# Reading a nanobody interface with YtxJ, residue by residue

The starting design is a 117-residue nanobody for which the model finds no convincing resting place on its target, the bacillithiol system redox-active protein YtxJ from the FCB group. The sequence used may be just one domain of that protein.

Target: MISDPSQIVPIIEASQENPQLIYKHSHRCSVCFVARGELEQSAADIKKYADMHFVNVVRSRDASNKIASELDVRHESPQAILIDQGEVVWHGSHGSIDADAILEYFK

Starting nanobody: QVQLQESGGGLVQPGGSLRLSCAASGFTFSRNAMRWYRQAPGEEREFVAFITWSSKLINYADSVKGRFTISRDNGKNTLYLQMNSLKPEDTAVYFCVARLRLRVYSWGQGTQVTVSS

A model of the two together, with the target as the first chain:
Amino acid sequence: MISDPSQIVPIIEASQENPQLIYKHSHRCSVCFVARGELEQSAADIKKYADMHFVNVVRSRDASNKIASELDVRHESPQAILIDQGEVVWHGSHGSIDADAILEYFK
Amino acid sequence: QVQLQESGGGLVQPGGSLRLSCAASGFTFSRNAMRWYRQAPGEEREFVAFITWSSKLINYADSVKGRFTISRDNGKNTLYLQMNSLKPEDTAVYFCVARLRLRVYSWGQGTQVTVSS
Repeated sequence: MISDPSQIVPIIEASQENPQLIYKHSHRCSVCFVARGELEQSAADIKKYADMHFVNVVRSRDASNKIASELDVRHESPQAILIDQGEVVWHGSHGSIDADAILEYFK
Repeated sequence: QVQLQESGGGLVQPGGSLRLSCAASGFTFSRNAMRWYRQAPGEEREFVAFITWSSKLINYADSVKGRFTISRDNGKNTLYLQMNSLKPEDTAVYFCVARLRLRVYSWGQGTQVTVSS
């Protein structure tokens, strides 16, 4: 769980060794629950390849803003961002959040 | 076919400098992070430096921070390691390394660096 902006750079650095997936969620948005369900249903498969991180964009606004600024990816909610070797290699928001698309990167 | 060819190694006195180069081919160099590793006789391979394809993130082993500089020229498909203030403990074979995809790595043949009086 990401709750503090100081957690962001270490996650980007950790992607040097193992890919990192960040999921931005808002409890104020019904699409977010669908997207979260999609990722959680595939979590066992995703975790074979990447570390998974959740951030509540309402409760942890500073961390969410830090993600956008450090990765140069416009903030969306819901949003999933895959980081590998210090670079964003995939991101999707709303209906574009697709566990199979994420897993395809690793094939 | 992926190829990584290191050059620039040699014998140098303590306190000296060397610049290593790694010519890369057979993959999209400008879309791959690159690494230097080294291996001293009887030792395991040791991480030295890491650079992303945009050079936005660079990381070094503690033992070389401040003395070594990793860089790349994506137009020439070449990775570099500038080694300053060399010490006898830097003596090793230095390898250029690319991760082609998750857990699939390609290694160069290595270039010998020897730091001795």

All structures and outcomes here are model predictions, plausible but untested by experiment. Each candidate is made from, and compared with, the baseline, the best design so far. Numbering is sequential along each chain and follows no antibody scheme.

## 1. F50P

Proline replaces F50 in the nanobody's CDR2, which has no dependable contacts in the unsettled starting design. The candidate ranks worse and also lacks a reliable pose. Proline may strain the local backbone, but no contacts are available to explain the result.

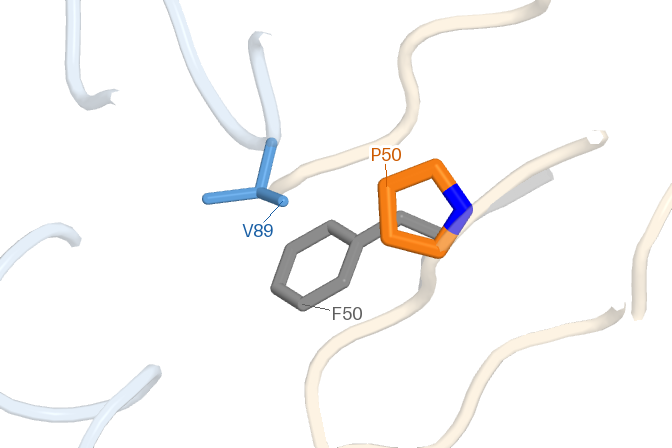
F50P near target V89, with the old binder laid onto the new pose; the old side chain is gray, the new one orange and the target blue. Dashes in these pictures mark polar contacts in a single prediction; the text goes by what most predictions agree on, which may be fewer bonds.

## 2. R99S

In CDR3, R99, also without a known partner, becomes serine. This ranks worse than the start. Serine gives up length and positive charge, though the pose remains too uncertain to say whether either matters.

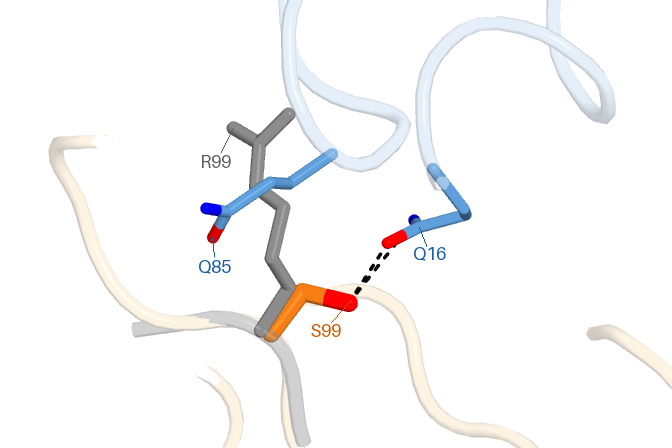
R99S near target Q16 and Q85, with the old binder laid onto the new pose.

## 3. W53R and N59T

These replacements both fall in CDR2, at positions with no established contacts. Together they rank better and become the baseline.

The nanobody now has a credible pose. T59 rests against E13 and hydrogen-bonds to Q16, both on a target helix, while R53 just grazes the target's E87. Arginine plausibly suits that acidic neighbor, but the credit cannot be divided between the replacements.

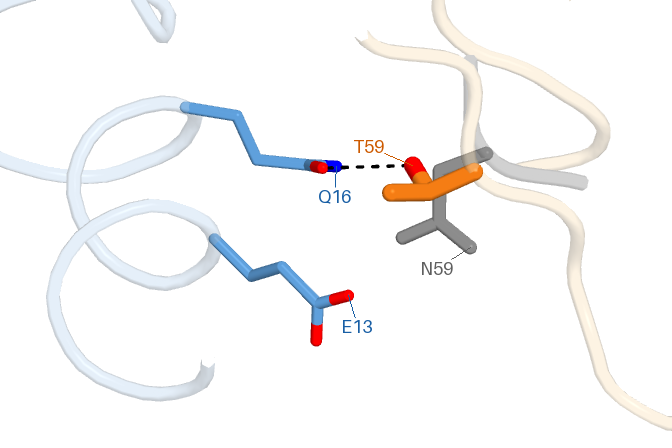
N59T with target E13 and Q16.

## 4. F50Y and S54N

In the new baseline, F50 lies against the target's Q16 and Q85, and S54 hydrogen-bonds to its E87. Changing them to tyrosine and asparagine is predicted to destabilize the complex greatly. The pose becomes unreliable. Both side chains grow, so either could be crowding its partners.

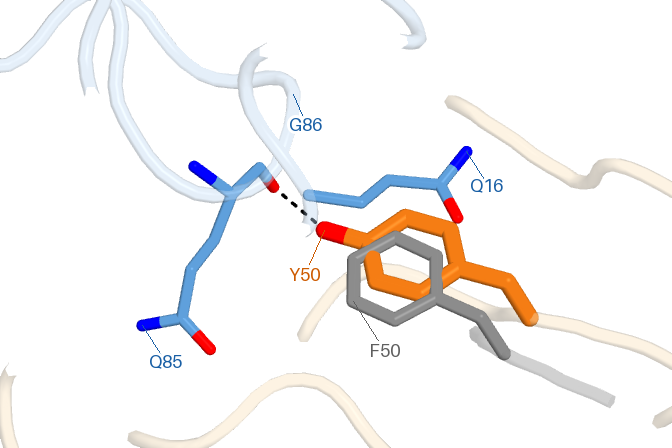
F50Y with target Q16, Q85 and G86.

## 5. L102Y

L102 in CDR3 nestles against a largely hydrophobic patch formed by the target's P19, Y49 and F106. With tyrosine there, the design ranks worse and has no dependable placement. The rigid ring and its hydroxyl may fit the patch less well than leucine does.

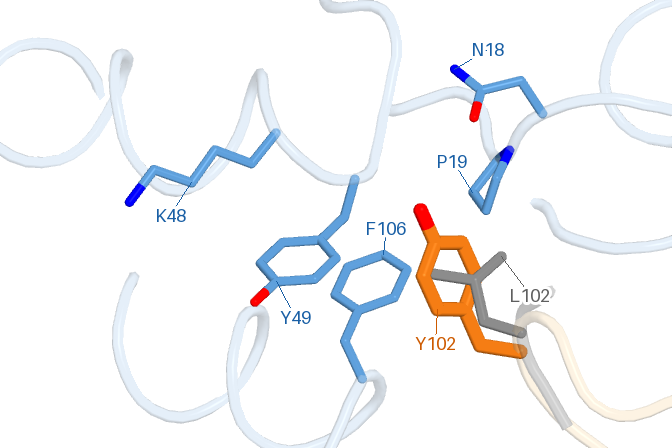
L102Y with target N18, P19, K48, Y49 and F106.

## 6. L102G

Glycine now replaces the same leucine, removing the side chain that meets P19, Y49 and F106. The candidate ranks far worse, and the model cannot place it with confidence. Lost hydrophobic packing is the likely cause, perhaps along with a floppier CDR3.

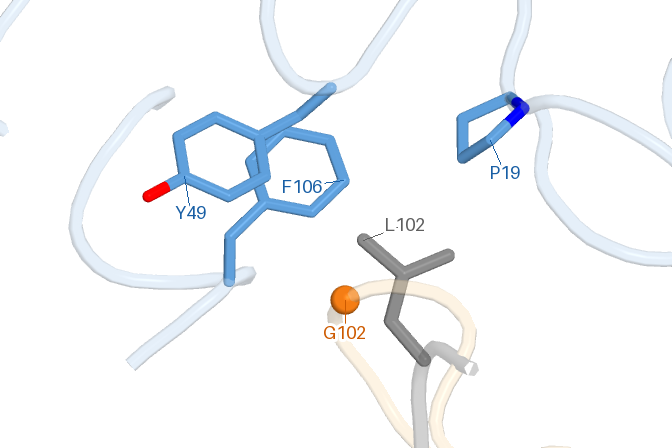
L102G with target P19, Y49 and F106.

## 7. S54P

The nanobody's S54, hydrogen-bonded to target E87, becomes proline. The prediction is a much less stable complex, with no trustworthy pose. Proline has neither a hydroxyl nor a backbone NH to offer the carboxylate, and it may also reshape CDR2.

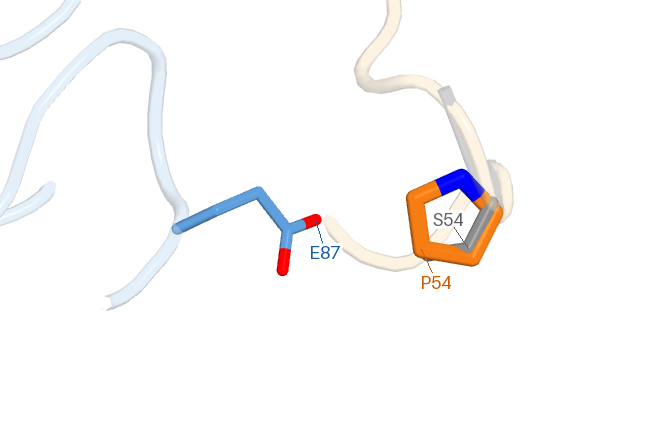
S54P with target E87.

## 8. L102Q

Glutamine takes over from L102 beside the target's P19, Y49 and F106. It ranks worse and leaves the pose uncertain. Since glutamine is roughly leucine's size, this result and the earlier ones suggest that the patch wants a nonpolar side chain of moderate bulk.

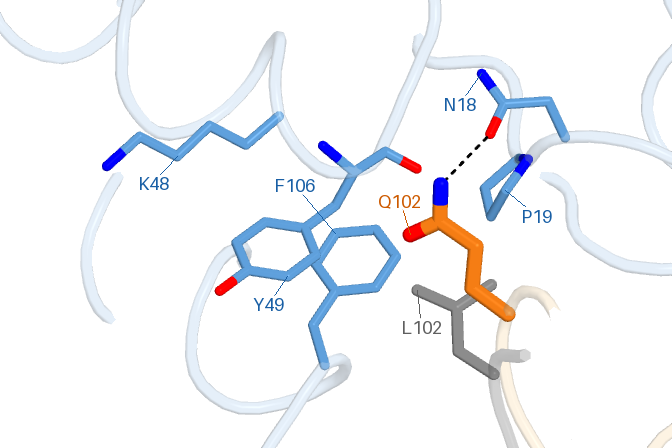
L102Q with target N18, P19, K48, Y49 and F106.

## 9. A33N and F50L

A33 in CDR1 touches the target's Q85, while F50 touches both Q85 and Q16. They become asparagine and leucine, respectively. The pair ranks far worse, and no clear pose survives. Asparagine could crowd Q85, or leucine could miss the ring's broad contact; the effects are not separable.

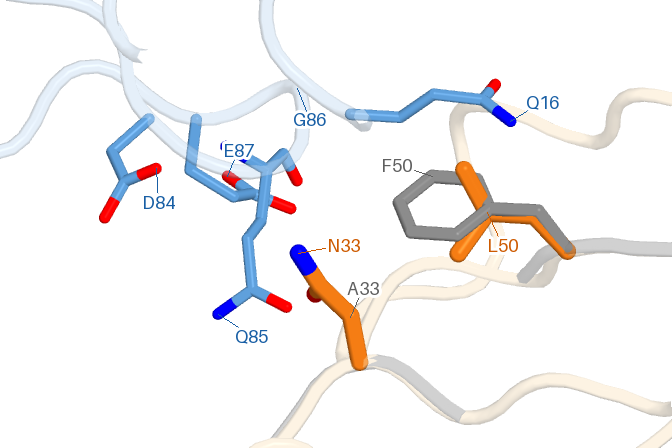
A33N and F50L laid onto the earlier design's pose, with target Q16, D84, Q85, G86 and E87.

## 10. F50S and L57V

Serine replaces F50, which meets target Q16 and Q85, and valine replaces CDR2's L57, which leans on target E13. The complex is predicted to be strongly destabilized, and its arrangement is uncertain. Both replacements shorten a packing side chain, probably leaving gaps.

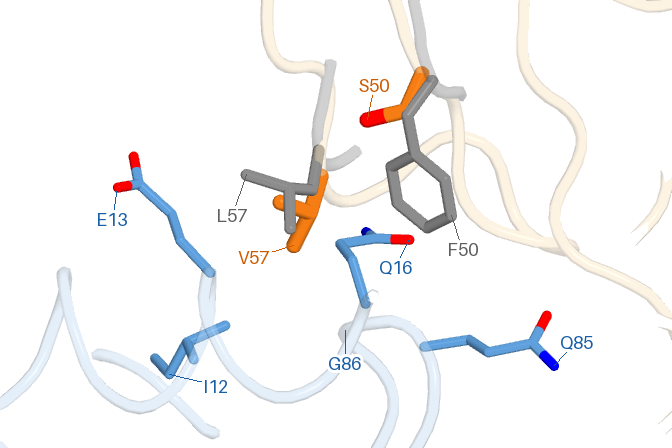
L57V and F50S with target I12, E13, Q16, Q85 and G86.

## 11. T52N

T52 in CDR2 sits against G86, in a target loop. With asparagine in its place, the candidate ranks far better and becomes the baseline.

N52 hydrogen-bonds to the backbone of the target's Q85 and to E87. Its neighbors adjust too: R53 now packs against E87, the S54 backbone hydrogen-bonds to that glutamate, and T59 shifts its packing from E13 to Q16. The amide reaches farther than threonine's hydroxyl and seems to fasten CDR2 to this stretch of the target.

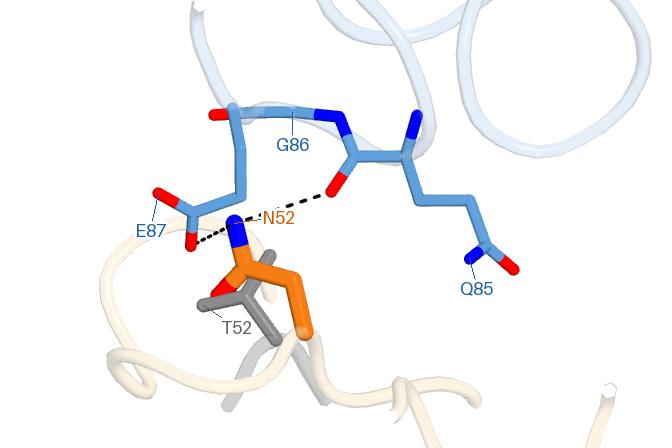
T52N with target Q85, G86 and E87.

## 12. F50Y and S54R

F50 still lies against target Q16 and Q85, and S54 holds E87 through both backbone and side chain. Here they become tyrosine and arginine. The result ranks far worse.

Y50 keeps Q16 and hydrogen-bonds to the Q85 backbone. R54 packs against E87 and forms a salt bridge with it, but serine's hydrogen bonds are gone. The nanobody's R35 also loses its hydrogen bond to Q85, while R99 gains one. The new polar contacts apparently fail to make up for those they displace.

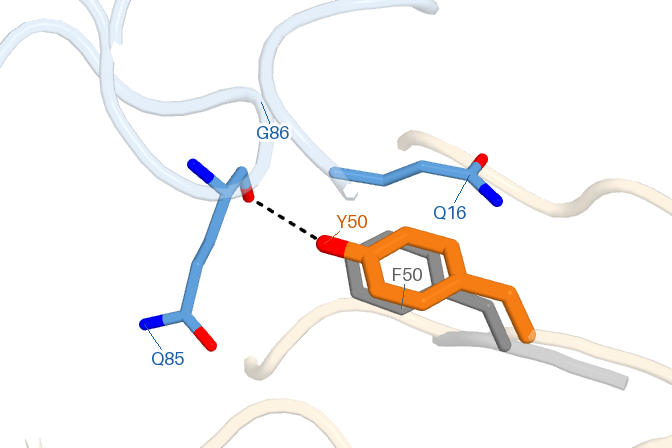
F50Y with target Q16, Q85 and G86.

## 13. N52D and T59S

Aspartate replaces N52, which bonds to target E87 and the Q85 backbone, and serine replaces T59, which packs against and bonds to Q16. A large destabilization is predicted, with no reliable pose. Aspartate lacks the amide's hydrogen-bond donor and could repel E87, though threonine's missing methyl may also contribute.

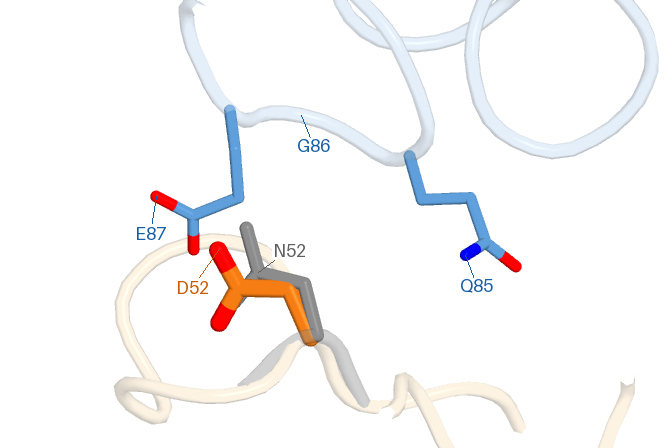
N52D laid onto the earlier design's pose, with target Q85, G86 and E87.

## 14. T59F

Phenylalanine replaces T59, the nanobody's small polar partner for target Q16. This candidate ranks far worse.

F59 rests on E13 and gives up Q16. L57 moves from E13 to I12, and N52 loses its bond to the Q85 backbone. The ring cannot supply threonine's hydrogen bond, and its bulk seems to nudge CDR2 out of position.

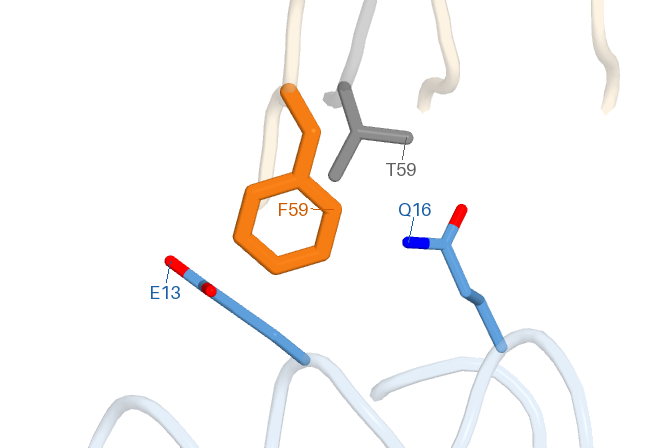
T59F with target E13 and Q16.

## 15. A33G and L57N

A33, against target Q85, becomes glycine, while L57, against E13 and G86, becomes asparagine. The ranking is much worse.

G33 hardly reaches Q85, and N57 trades leucine's packing for a hydrogen bond to the G86 backbone. The nanobody's R99 and Y105 gain bonds to target E17, but N52 lets go of the Q85 backbone and leans on G86. T59 stops packing against Q16, and L102 leaves F106. The widespread loss of close fit probably outweighs the new bonds.

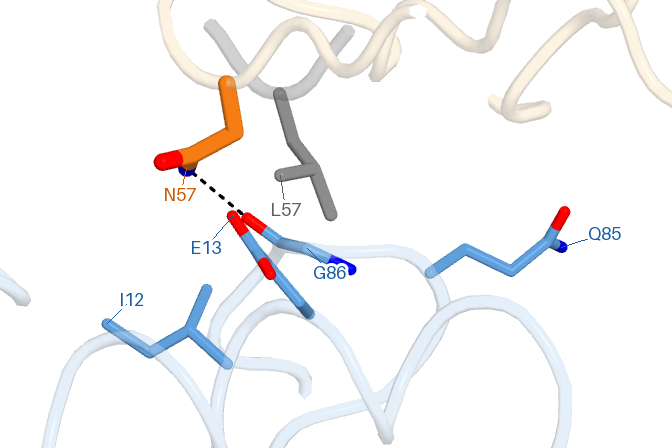
L57N with target I12, E13, Q85 and G86.

## 16. L57Y and T59N

Tyrosine replaces L57 beside target E13 and G86, and T59, the partner of Q16, returns to its original asparagine. The model predicts a far less stable complex and settles on no clear pose. Losing threonine's fit may be responsible, but tyrosine's bulk cannot be ruled out.

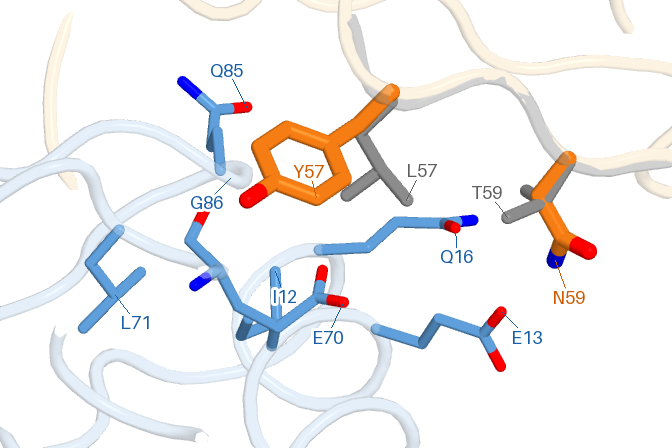
L57Y and T59N laid onto the earlier design's pose, with target I12, E13, Q16, E70, L71, Q85 and G86.

## 17. N52R

Arginine replaces N52, which links the target's Q85 backbone and E87. It ranks far worse, and the placement becomes doubtful. Although its charge complements E87, arginine is probably too long for the space that asparagine fills.

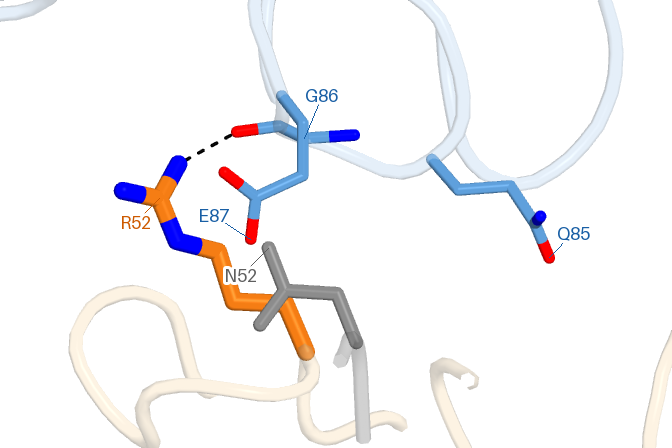
N52R with target Q85, G86 and E87.

## 18. N52S and L57Y

N52, bonded to target E87 and the Q85 backbone, becomes serine, and L57, against E13 and G86, becomes tyrosine. The combination ranks worse.

S52 packs against E87 and keeps a hydrogen bond to it, but misses Q85. Y57 spreads across I12, E13 and G86 and bonds to the E13 backbone, while R53 gains a bond to the backbone of target V88. Tyrosine can evidently be accommodated, so the lost Q85 bond is a plausible, though unisolated, cause.

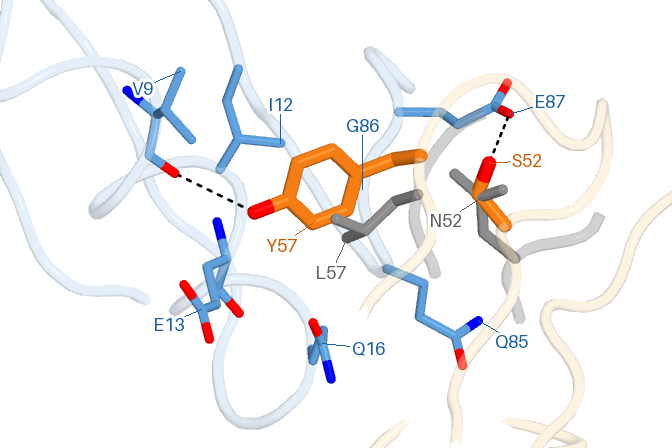
L57Y and N52S with target V9, I12, E13, Q16, Q85, G86 and E87.

## What this target wants

The best design is candidate 11, carrying T52N, W53R and N59T. It ranks far better than the start, although its predicted interface is only moderately confident.

Final nanobody: QVQLQESGGGLVQPGGSLRLSCAASGFTFSRNAMRWYRQAPGEEREFVAFINRSSKLITYADSVKGRFTISRDNGKNTLYLQMNSLKPEDTAVYFCVARLRLRVYSWGQGTQVTVSS

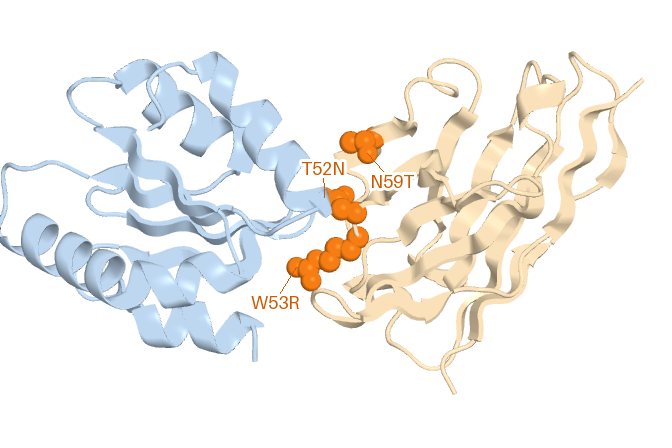
The final complex, with the target pale blue, the binder pale orange and side chains that differ from the start as orange spheres.

The predictions favor a CDR2 that fits closely against the target's Q85, G86 and E87. Short hydrogen-bond donors suit this spot: asparagine at nanobody position 52, the clearest single gain, and serine at 54. R53 adds a salt bridge to E87. Against the nearby target helix, small, polar T59 engages Q16 and L57 covers E13.

Target Q85 is surrounded by the nanobody's A33, R35, F50 and R99, with R99 also forming a salt bridge to D84. Keeping alanine at 33, phenylalanine at 50 and leucine at 57 is favored, though the evidence there comes mostly from paired replacements. In CDR3, the predictions prefer a medium-sized hydrophobic residue at 102 against the target's P19, Y49 and F106, while R103 bonds to the backbone of target K48.

They argue against proline at 50 or 54, a long or acidic side chain at 52, a bulky ring at 59, and a polar or absent side chain at 102. In these models, a new hydrogen bond or salt bridge is a poor trade when it disturbs the close fit around Q16, Q85 and E87.